Interviewer: The target is a DNA-binding MarR family transcriptional regulator from Actinoplanes: MTTAVVPTPAGNLLSSSEEQFFNLFLSAAAAVHRRVSTDLVHDHSITLSDYRALRNLDVATDRRMRLQALADASFLSRSRISRMVRTFERRGFVQRERAEDDGRGWYVRLTPAGQSWLTYFEHSYAQSVRRHALSALDPAAVRAVTAAAQLLA

The starting nanobody, numbered sequentially along its chain, is: DVQLVESGGGLVQPGGSLRLSCVASGFTRRIPPMGWVRQAPGKGLEWVSYIFNNGDKFYADSVEGRFAISRDNAKNTLYLQMNRLKPEDTAVYYCAKEYFGPGAPFFDDKGIAGQGTQVTVSS

Co-folded model of the target and the binder:
């Protein structure tokens, strides 16, 4: 007669290999973000966060988003997105529009000039991503990291 | 090194016209998008117009229909034709390659944006 013994998990803390994975995952993402952003600032005086915010607008319906929705999609605070949008307005990349039906909010719209600038920036972005993120990975590694990232999103 | 020299500003009456020129030198590879920005007294920089290598042209709402940007690649010269000028158009106008954010380096660098050219619209 077998006694049912529920195995106690080996500790409630992270193992050494689990700790290493998590630390490297966060560190690698941060380092790549910083390096790509540095290249874009050097080449075009925009950050990677700027580029990604413009990309979010480009793929949005009618190329516009509520200001708070853009902040959320960009993982930025309300104050940071507001400052970024003001800079974008001065550069002609976006326009703010008052929400027509409720009158209390603002939309941010990517302008045709902003679309052309985004296309121009894309060359430097792609080159930087290849240099700093992709050159160290073979296709199988890229697929594995992509699959893992999809599970965690 | 890229150098940009603006000219063609002046004093003009409302409704008048001016043509600004920007002679560029030092381009060795890709010709970047180019444009005009302006700074009115006590105000920040405001974009006016851009022209891209494929010929696409863009204008700020405040000048659309009145201003026309063009580029003569053989002469390395950028133009801004300004028609139906208004007092609100009074500003220092700067030629810029790849205008970038507040206080763009071109305007802090003596060799790139130069001094600009003053446009004054007044009766």
């Amino acid at each position: 007669m077998t006694t049912a013994v529920v195995p106690t998990p080996a500790g409630n803390l992270l193992s050494s290999s689990e700790e290493q994975f998590f630390n490297l995952f966060l560190s690698a993402a941060a380092a790549v973000h910083r390096r790509v952003s540095t290249d874009l600032v050097h080449d075009h005086s925009i950050t990677l966060s700027d580029y990604r915010a413009l990309r979010n607008l480009d793929v949005a319906t009618d190329r516009r988003m509520r200001l708070q929705a853009l902040a959320d999609a960009s993982f930025l605070s309300r104050s940071r997105i507001s400052r970024m949008v003001r800079t974008f307005e001065r550069r002609g990349f976006v326009q703010r529009e008052r929400a027509e039906d409720d009158g209390r909010g603002w939309y941010v719209r990517l302008t045709p000039a902003g679309q052309s600038w985004l296309t121009y920036f894309e060359h430097s972005y792609a080159q930087s991503v290849r240099r700093h993120a992709l050159s160290a990975l073979d296709p199988a590694a890229v697929r594995a990291v992509t699959a893992a990232a999809q599970l965690l999103a | 090194d890229v150098q940009l020299v603006e000219s063609g500003g002046g004093l003009v009456q409302p409704g008048g016209s001016l043509r600004l020129s920007c002679v560029a030198s030092g381009f060795t590879r890709r010709i970047p998008p180019m444009g005009w920005v302006r700074q009115a007294p006590g105000k920040g920089l405001e974009w006016v117009s851009y022209i891209f290598n494929n010929g696409d042209k863009f204008y700020a709402d405040s000048v659309e229909g009145r201003f026309a940007i063009s580029r003569d690649n053989a002469k390395n010269t950028l133009y801004l034709q300004m028609n139906r000028l208004k007092p609100e158009d009074t500003a220092v106008y700067y030629c810029a390659k790849e205008y970038f954010g507040p206080g763009a380096p071109f305007f802090d660098d003596k060799g790139i944006a130069g001094q600009g050219t003053q446009v004054t619209v007044s009766s």

Designer: Every structure and change in binding described here is computed rather than measured.

Interviewer: What happens with the binder mutations F58H and F100P?

Designer: F58 rests against target P112, A113 and S116, while F100 grazes target D43, H44 and R91. Predicted binding is about the same, so the starting design remains the reference. H58 keeps that packing and, like binder D56, gains a hydrogen bond to S116. P100 makes no lasting contact, and binder Y50 loses its hydrogen bond to the R91 backbone. Gains and losses may cancel.

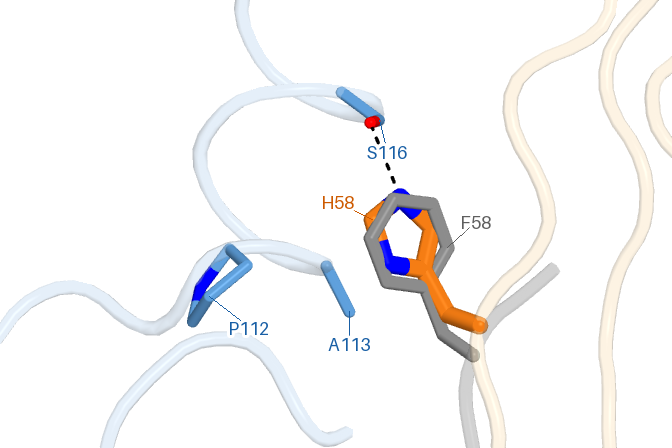
F58H beside target P112, A113 and S116, with the old side chain gray, the new one orange and target residues blue. Dashes in these pictures mark polar contacts in a single prediction; only those that persist from model to model count as bonds in the text.

Interviewer: How about F52A with F58R?

Designer: F52 lies on target S116 and W117, along the helix that F58 touches. The calculation disfavors this design and gives it no reliable pose. Alanine probably leaves too little side chain to cover W117, though the arginine could also contribute.

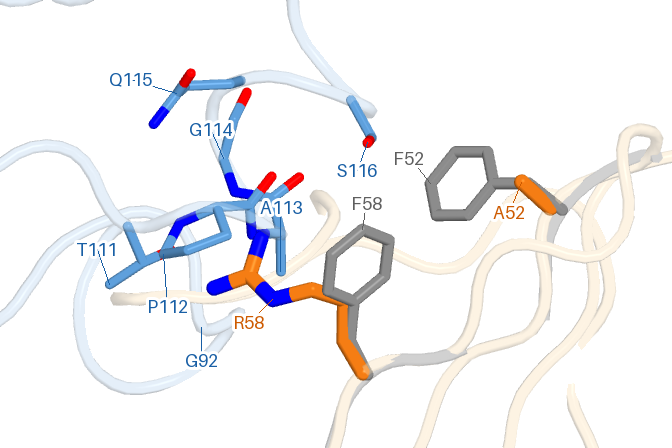
F52A and F58R overlaid on the reference pose, near target P112, A113 and S116.

Interviewer: And Y50K with F58W?

Designer: Y50 bonds to the target's R91 backbone and leans on its W117, while F58 covers the patch around target A113. Predicted binding is weaker, and the binder's placement is uncertain. Lysine may bring a charge where an aromatic ring fits better, or tryptophan may crowd the helix.

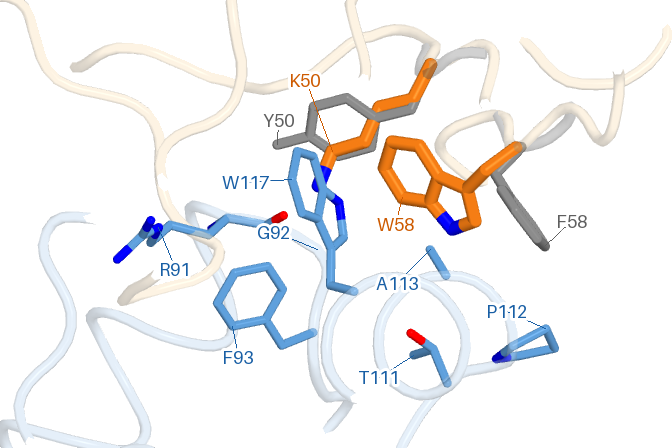
Y50K and F58W overlaid on the reference pose, near target R91, P112, A113 and W117.

Interviewer: What do Y50F and P102N do?

Designer: Y50 reaches target R91 and W117, and P102 sits against target R90. The pair scores below the reference, with no dependable pose. Phenylalanine lacks the hydroxyl for the backbone hydrogen bond, and replacing proline may loosen the binder's loop. Either could explain the drop.

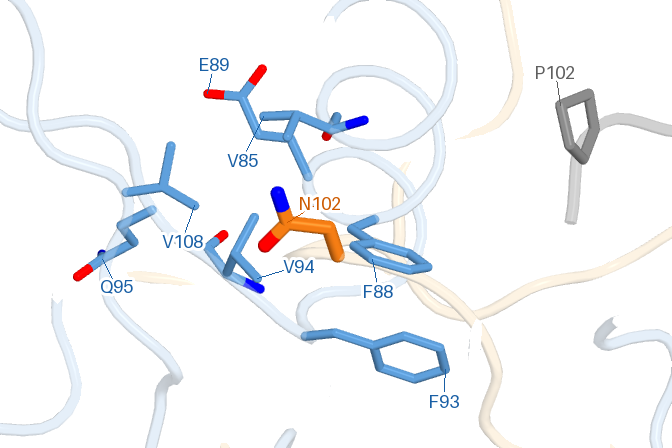
P102N overlaid on the reference pose, with target F88, E89, F93 and Q95.

Interviewer: Suppose the mutations are F52Y and G101K?

Designer: F52 contacts target S116 and W117, whereas G101 only brushes target R91. This design underperforms in silico, and its contacts are unresolved. The added hydroxyl might fit poorly, or the lysine might be repelled by the similarly charged R91.

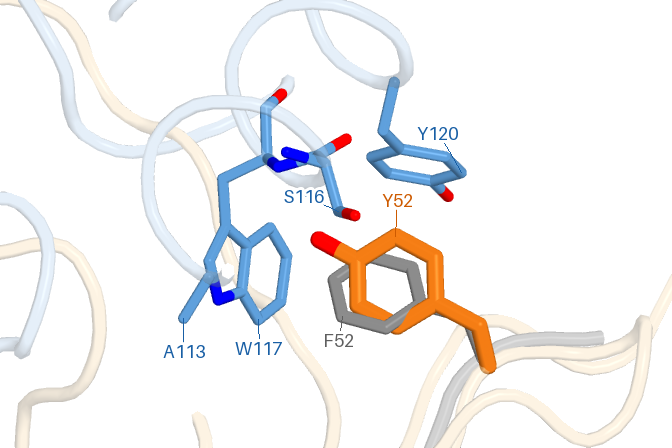
F52Y overlaid on the reference pose, beside target A113, S116, W117 and Y120.

Interviewer: What about F52E with P102F?

Designer: These replace the ring against target S116 and W117 and the proline against target R90. The result is a poorer predicted binder without a settled pose. Burying glutamate beside tryptophan would plausibly be costly, since its charge prefers water, but I cannot separate that from P102F.

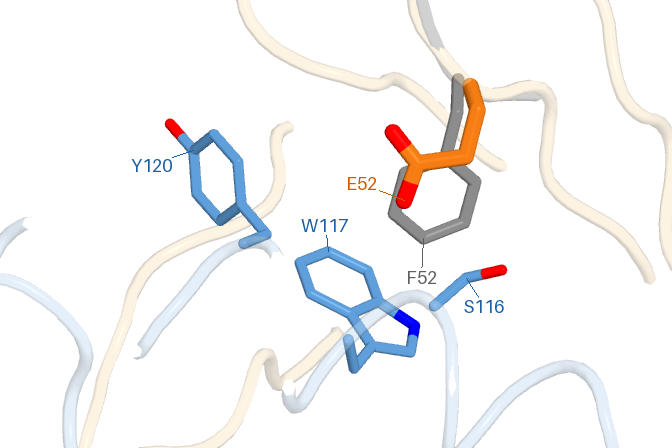
F52E overlaid on the reference pose, beside target S116, W117 and Y120.

Interviewer: And F52W together with F58N?

Designer: Both phenylalanines lie along the target helix carrying P112, A113, S116 and W117. Predicted binding is weaker, and no trustworthy pose emerges. Every replacement of F52 so far, even an aromatic one, accompanies a decline. That suggests a close fit for phenylalanine, although each comes with another mutation.

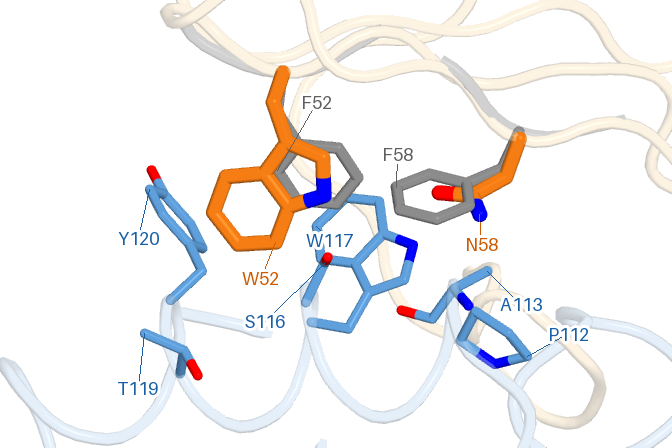
F52W and F58N overlaid on the reference pose, along target P112, A113, S116 and W117.

Interviewer: How do F100Q and G101D fare?

Designer: F100 skims target D43, H44 and R91, and G101 also skims R91. The design scores about level with the reference, which is still the starting sequence. In a shifted pose, Q100 makes a backbone hydrogen bond with target S45, D101 finds no regular partner, and binder R29 forms a salt bridge with target D43. These polar contacts may only repay the cost of displacing water.

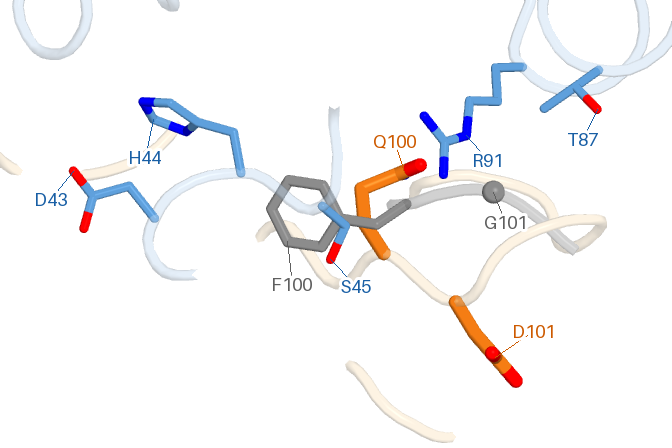
F100Q and G101D with target D43, H44, S45 and R91.

Interviewer: What if R29F accompanies F58H?

Designer: In the reference, R29 has no persistent target contact, and F58 meets target P112, A113 and S116. This combination is favored by the calculation and becomes the reference. F29 stays uninvolved, while H58 retains the packing and both it and binder D56 hydrogen-bond to S116. Histidine seems to suit this patch by offering a flat ring with polar nitrogens. However, F58H brings no net gain alongside F100P, so it cannot take sole credit.

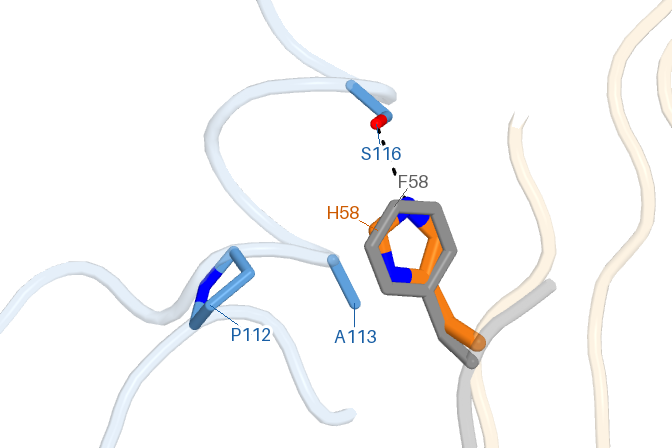
F58H against target P112, A113 and S116.

Interviewer: What does P33L do alone?

Designer: P33 nestles against target W117 and Y120. Predicted binding is far weaker, and the binder cannot be placed with confidence. Proline's compact ring probably fits these aromatic side chains while holding the backbone in shape. Leucine is hydrophobic too, but longer and more flexible.

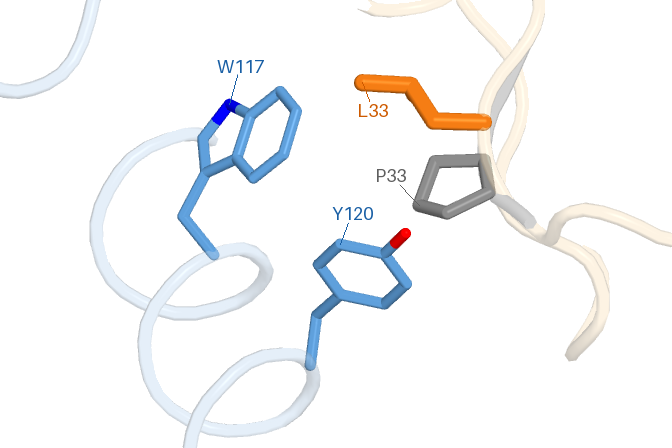
P33L beside target W117 and Y120.

Interviewer: And P105S alone?

Designer: P105 has no consistent contact with the target. The serine version outperforms the reference in silico and is carried forward. S105 has no consistent contact either, while binder F52 loses packing with target Y120 and binder E98 loses a hydrogen bond to target H44. The contacts do not explain the gain, though a freer loop backbone is one possibility.

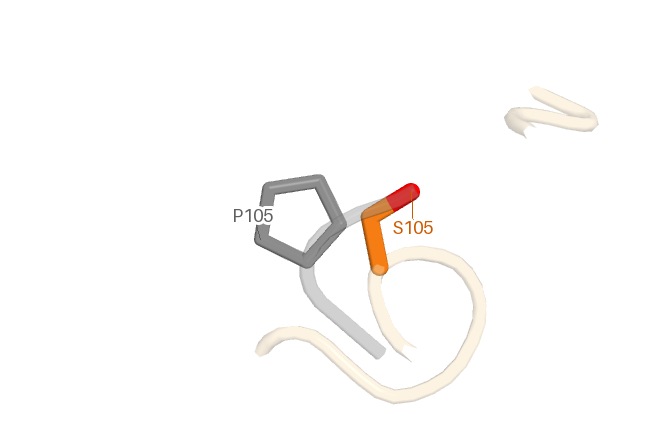
P105S, with no target residue near enough to draw.

Interviewer: What comes of P33Y with F52L?

Designer: Both original residues touch target W117, with P33 also against Y120 and F52 against S116. The design scores far below the reference and has no convincing pose. As with P33L, a larger residue may not fit at position 33, though losing the F52 ring could add to the damage.

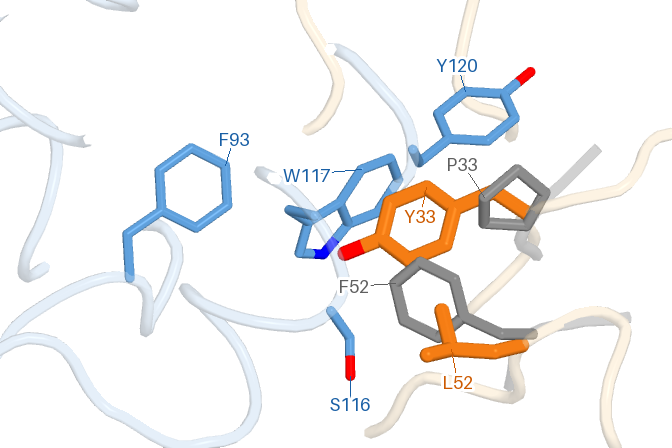
P33Y and F52L overlaid on the reference pose, near target F93, S116, W117 and Y120.

Interviewer: How about F100P with F106M?

Designer: In the current reference, F100 lies against target R91 and W117 and has a backbone hydrogen bond with R91. F106 lacks a stable contact. This is a better predicted binder and becomes the reference. The pose shifts, with M106 settling against W117, P100 just grazing target Y120, and binder E98 losing its hydrogen bond to Y120. Flexible methionine may mold itself to the tryptophan while proline reshapes the loop, but their contributions are not separated.

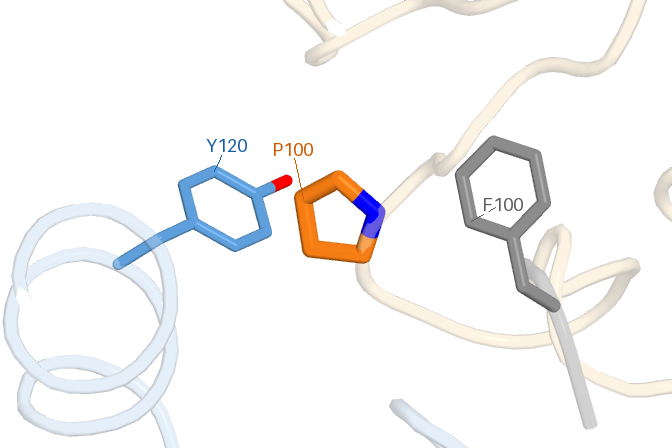
F100P near target Y120, with the previous binder overlaid on the new pose.

Interviewer: What happens with E98M and G101Y?

Designer: E98 now hydrogen-bonds to target H44 and sits against H44, W117 and Y120. G101 lightly touches target H42 and D43. The calculation strongly disfavors the pair. The binder adopts a different pose, where M98 scarcely reaches W117 and Y101 rests on target S45 and R91. Losing glutamate's polar anchor may be responsible, or tyrosine's bulk may displace the loop.

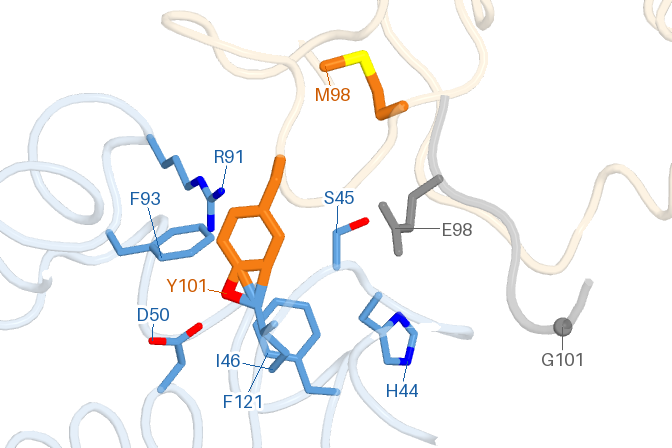
E98M and G101Y with target H44, S45, R91 and F93.

Interviewer: And E98L by itself?

Designer: It replaces the same glutamate between target H44, W117 and Y120, and predicted binding is much weaker. L98 still meets W117, but the pose shifts. Binder W47 loses its packing against target R91 and G92, and binder Y50 loses its bond to the R91 backbone. New packing of binder F52, D56 and P100 against target Y120, S116 and H44, respectively, does not compensate. Both hydrophobic replacements suggest that this position needs glutamate's hydrogen-bonding end.

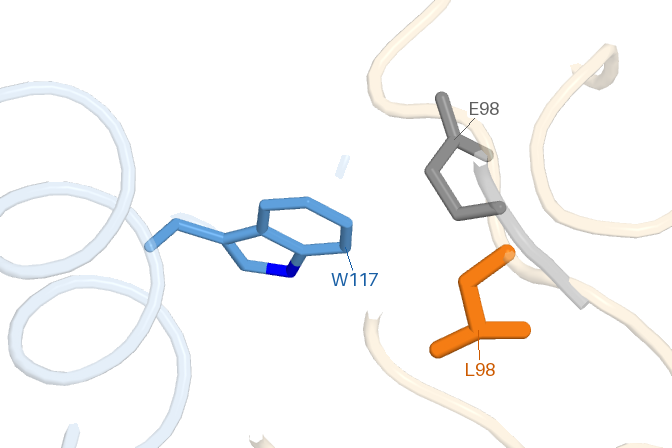
E98L beside target W117, with the previous binder overlaid on the new pose.

Interviewer: What about P33E with F107Y?

Designer: P33 contacts target W117 and Y120, and F107 is tucked among target R91, F93, W117 and F121. This is a far poorer predicted binder, with no reliable placement, so the reference stands. Losing proline may be enough, given the other mutations at position 33. Tyrosine's hydroxyl might also be unwelcome in a largely aromatic pocket.

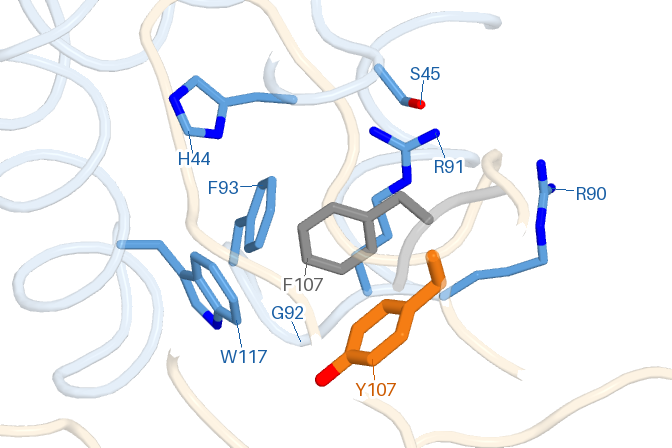
F107Y overlaid on the reference pose, near target H44, R91, F93 and W117.

Interviewer: Which design comes out best overall?

Designer: The one carrying R29F, F58H, F100P, P105S and F106M: DVQLVESGGGLVQPGGSLRLSCVASGFTFRIPPMGWVRQAPGKGLEWVSYIFNNGDKHYADSVEGRFAISRDNAKNTLYLQMNRLKPEDTAVYYCAKEYPGPGASMFDDKGIAGQGTQVTVSS

Its predicted binding is far stronger than that of the starting design, and its interface is modelled with moderate confidence.

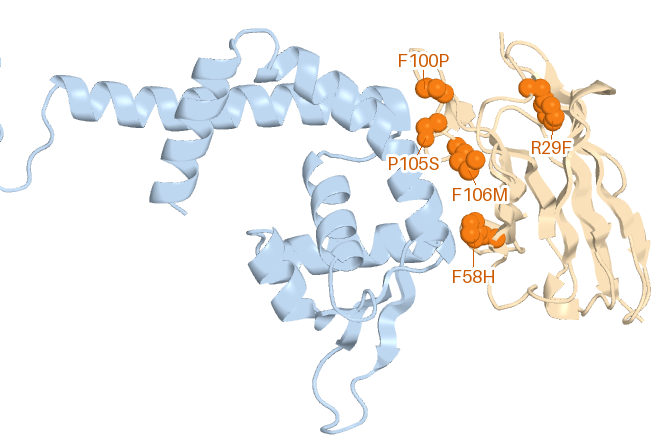
The whole final complex, with the target pale blue, the binder pale orange and side chains that differ from the start as orange spheres.

Interviewer: So what does this target want from a binder?

Designer: The predictions favor close packing around target W117, supplied by binder P33, Y50, F52, E98, M106 and F107. That points to a compact proline at 33, aromatic rings at 50, 52 and 107, and methionine at 106 in combination with proline at 100. Nearby, binder W47 covers target R91 and G92, and binder P102 meets target H42.

They also favor well-placed polar groups, most clearly glutamate at 98, which bonds to target H44. In the final model, binder H58 and D56 hydrogen-bond to target S116, binder Y50 and S105 to the target backbone at R91 and H44, respectively, and binder D61 and D108 to target Q95 and S45.

The clearest things to avoid are larger residues at 33 and hydrophobic replacements at 98, each supported by a single mutation. Replacing Y50, F52 or F107 also looks unfavorable, though that evidence comes only from paired mutations. The predictions leave more room for change at loop positions 100, 105 and 106, provided the packing around target W117 is preserved.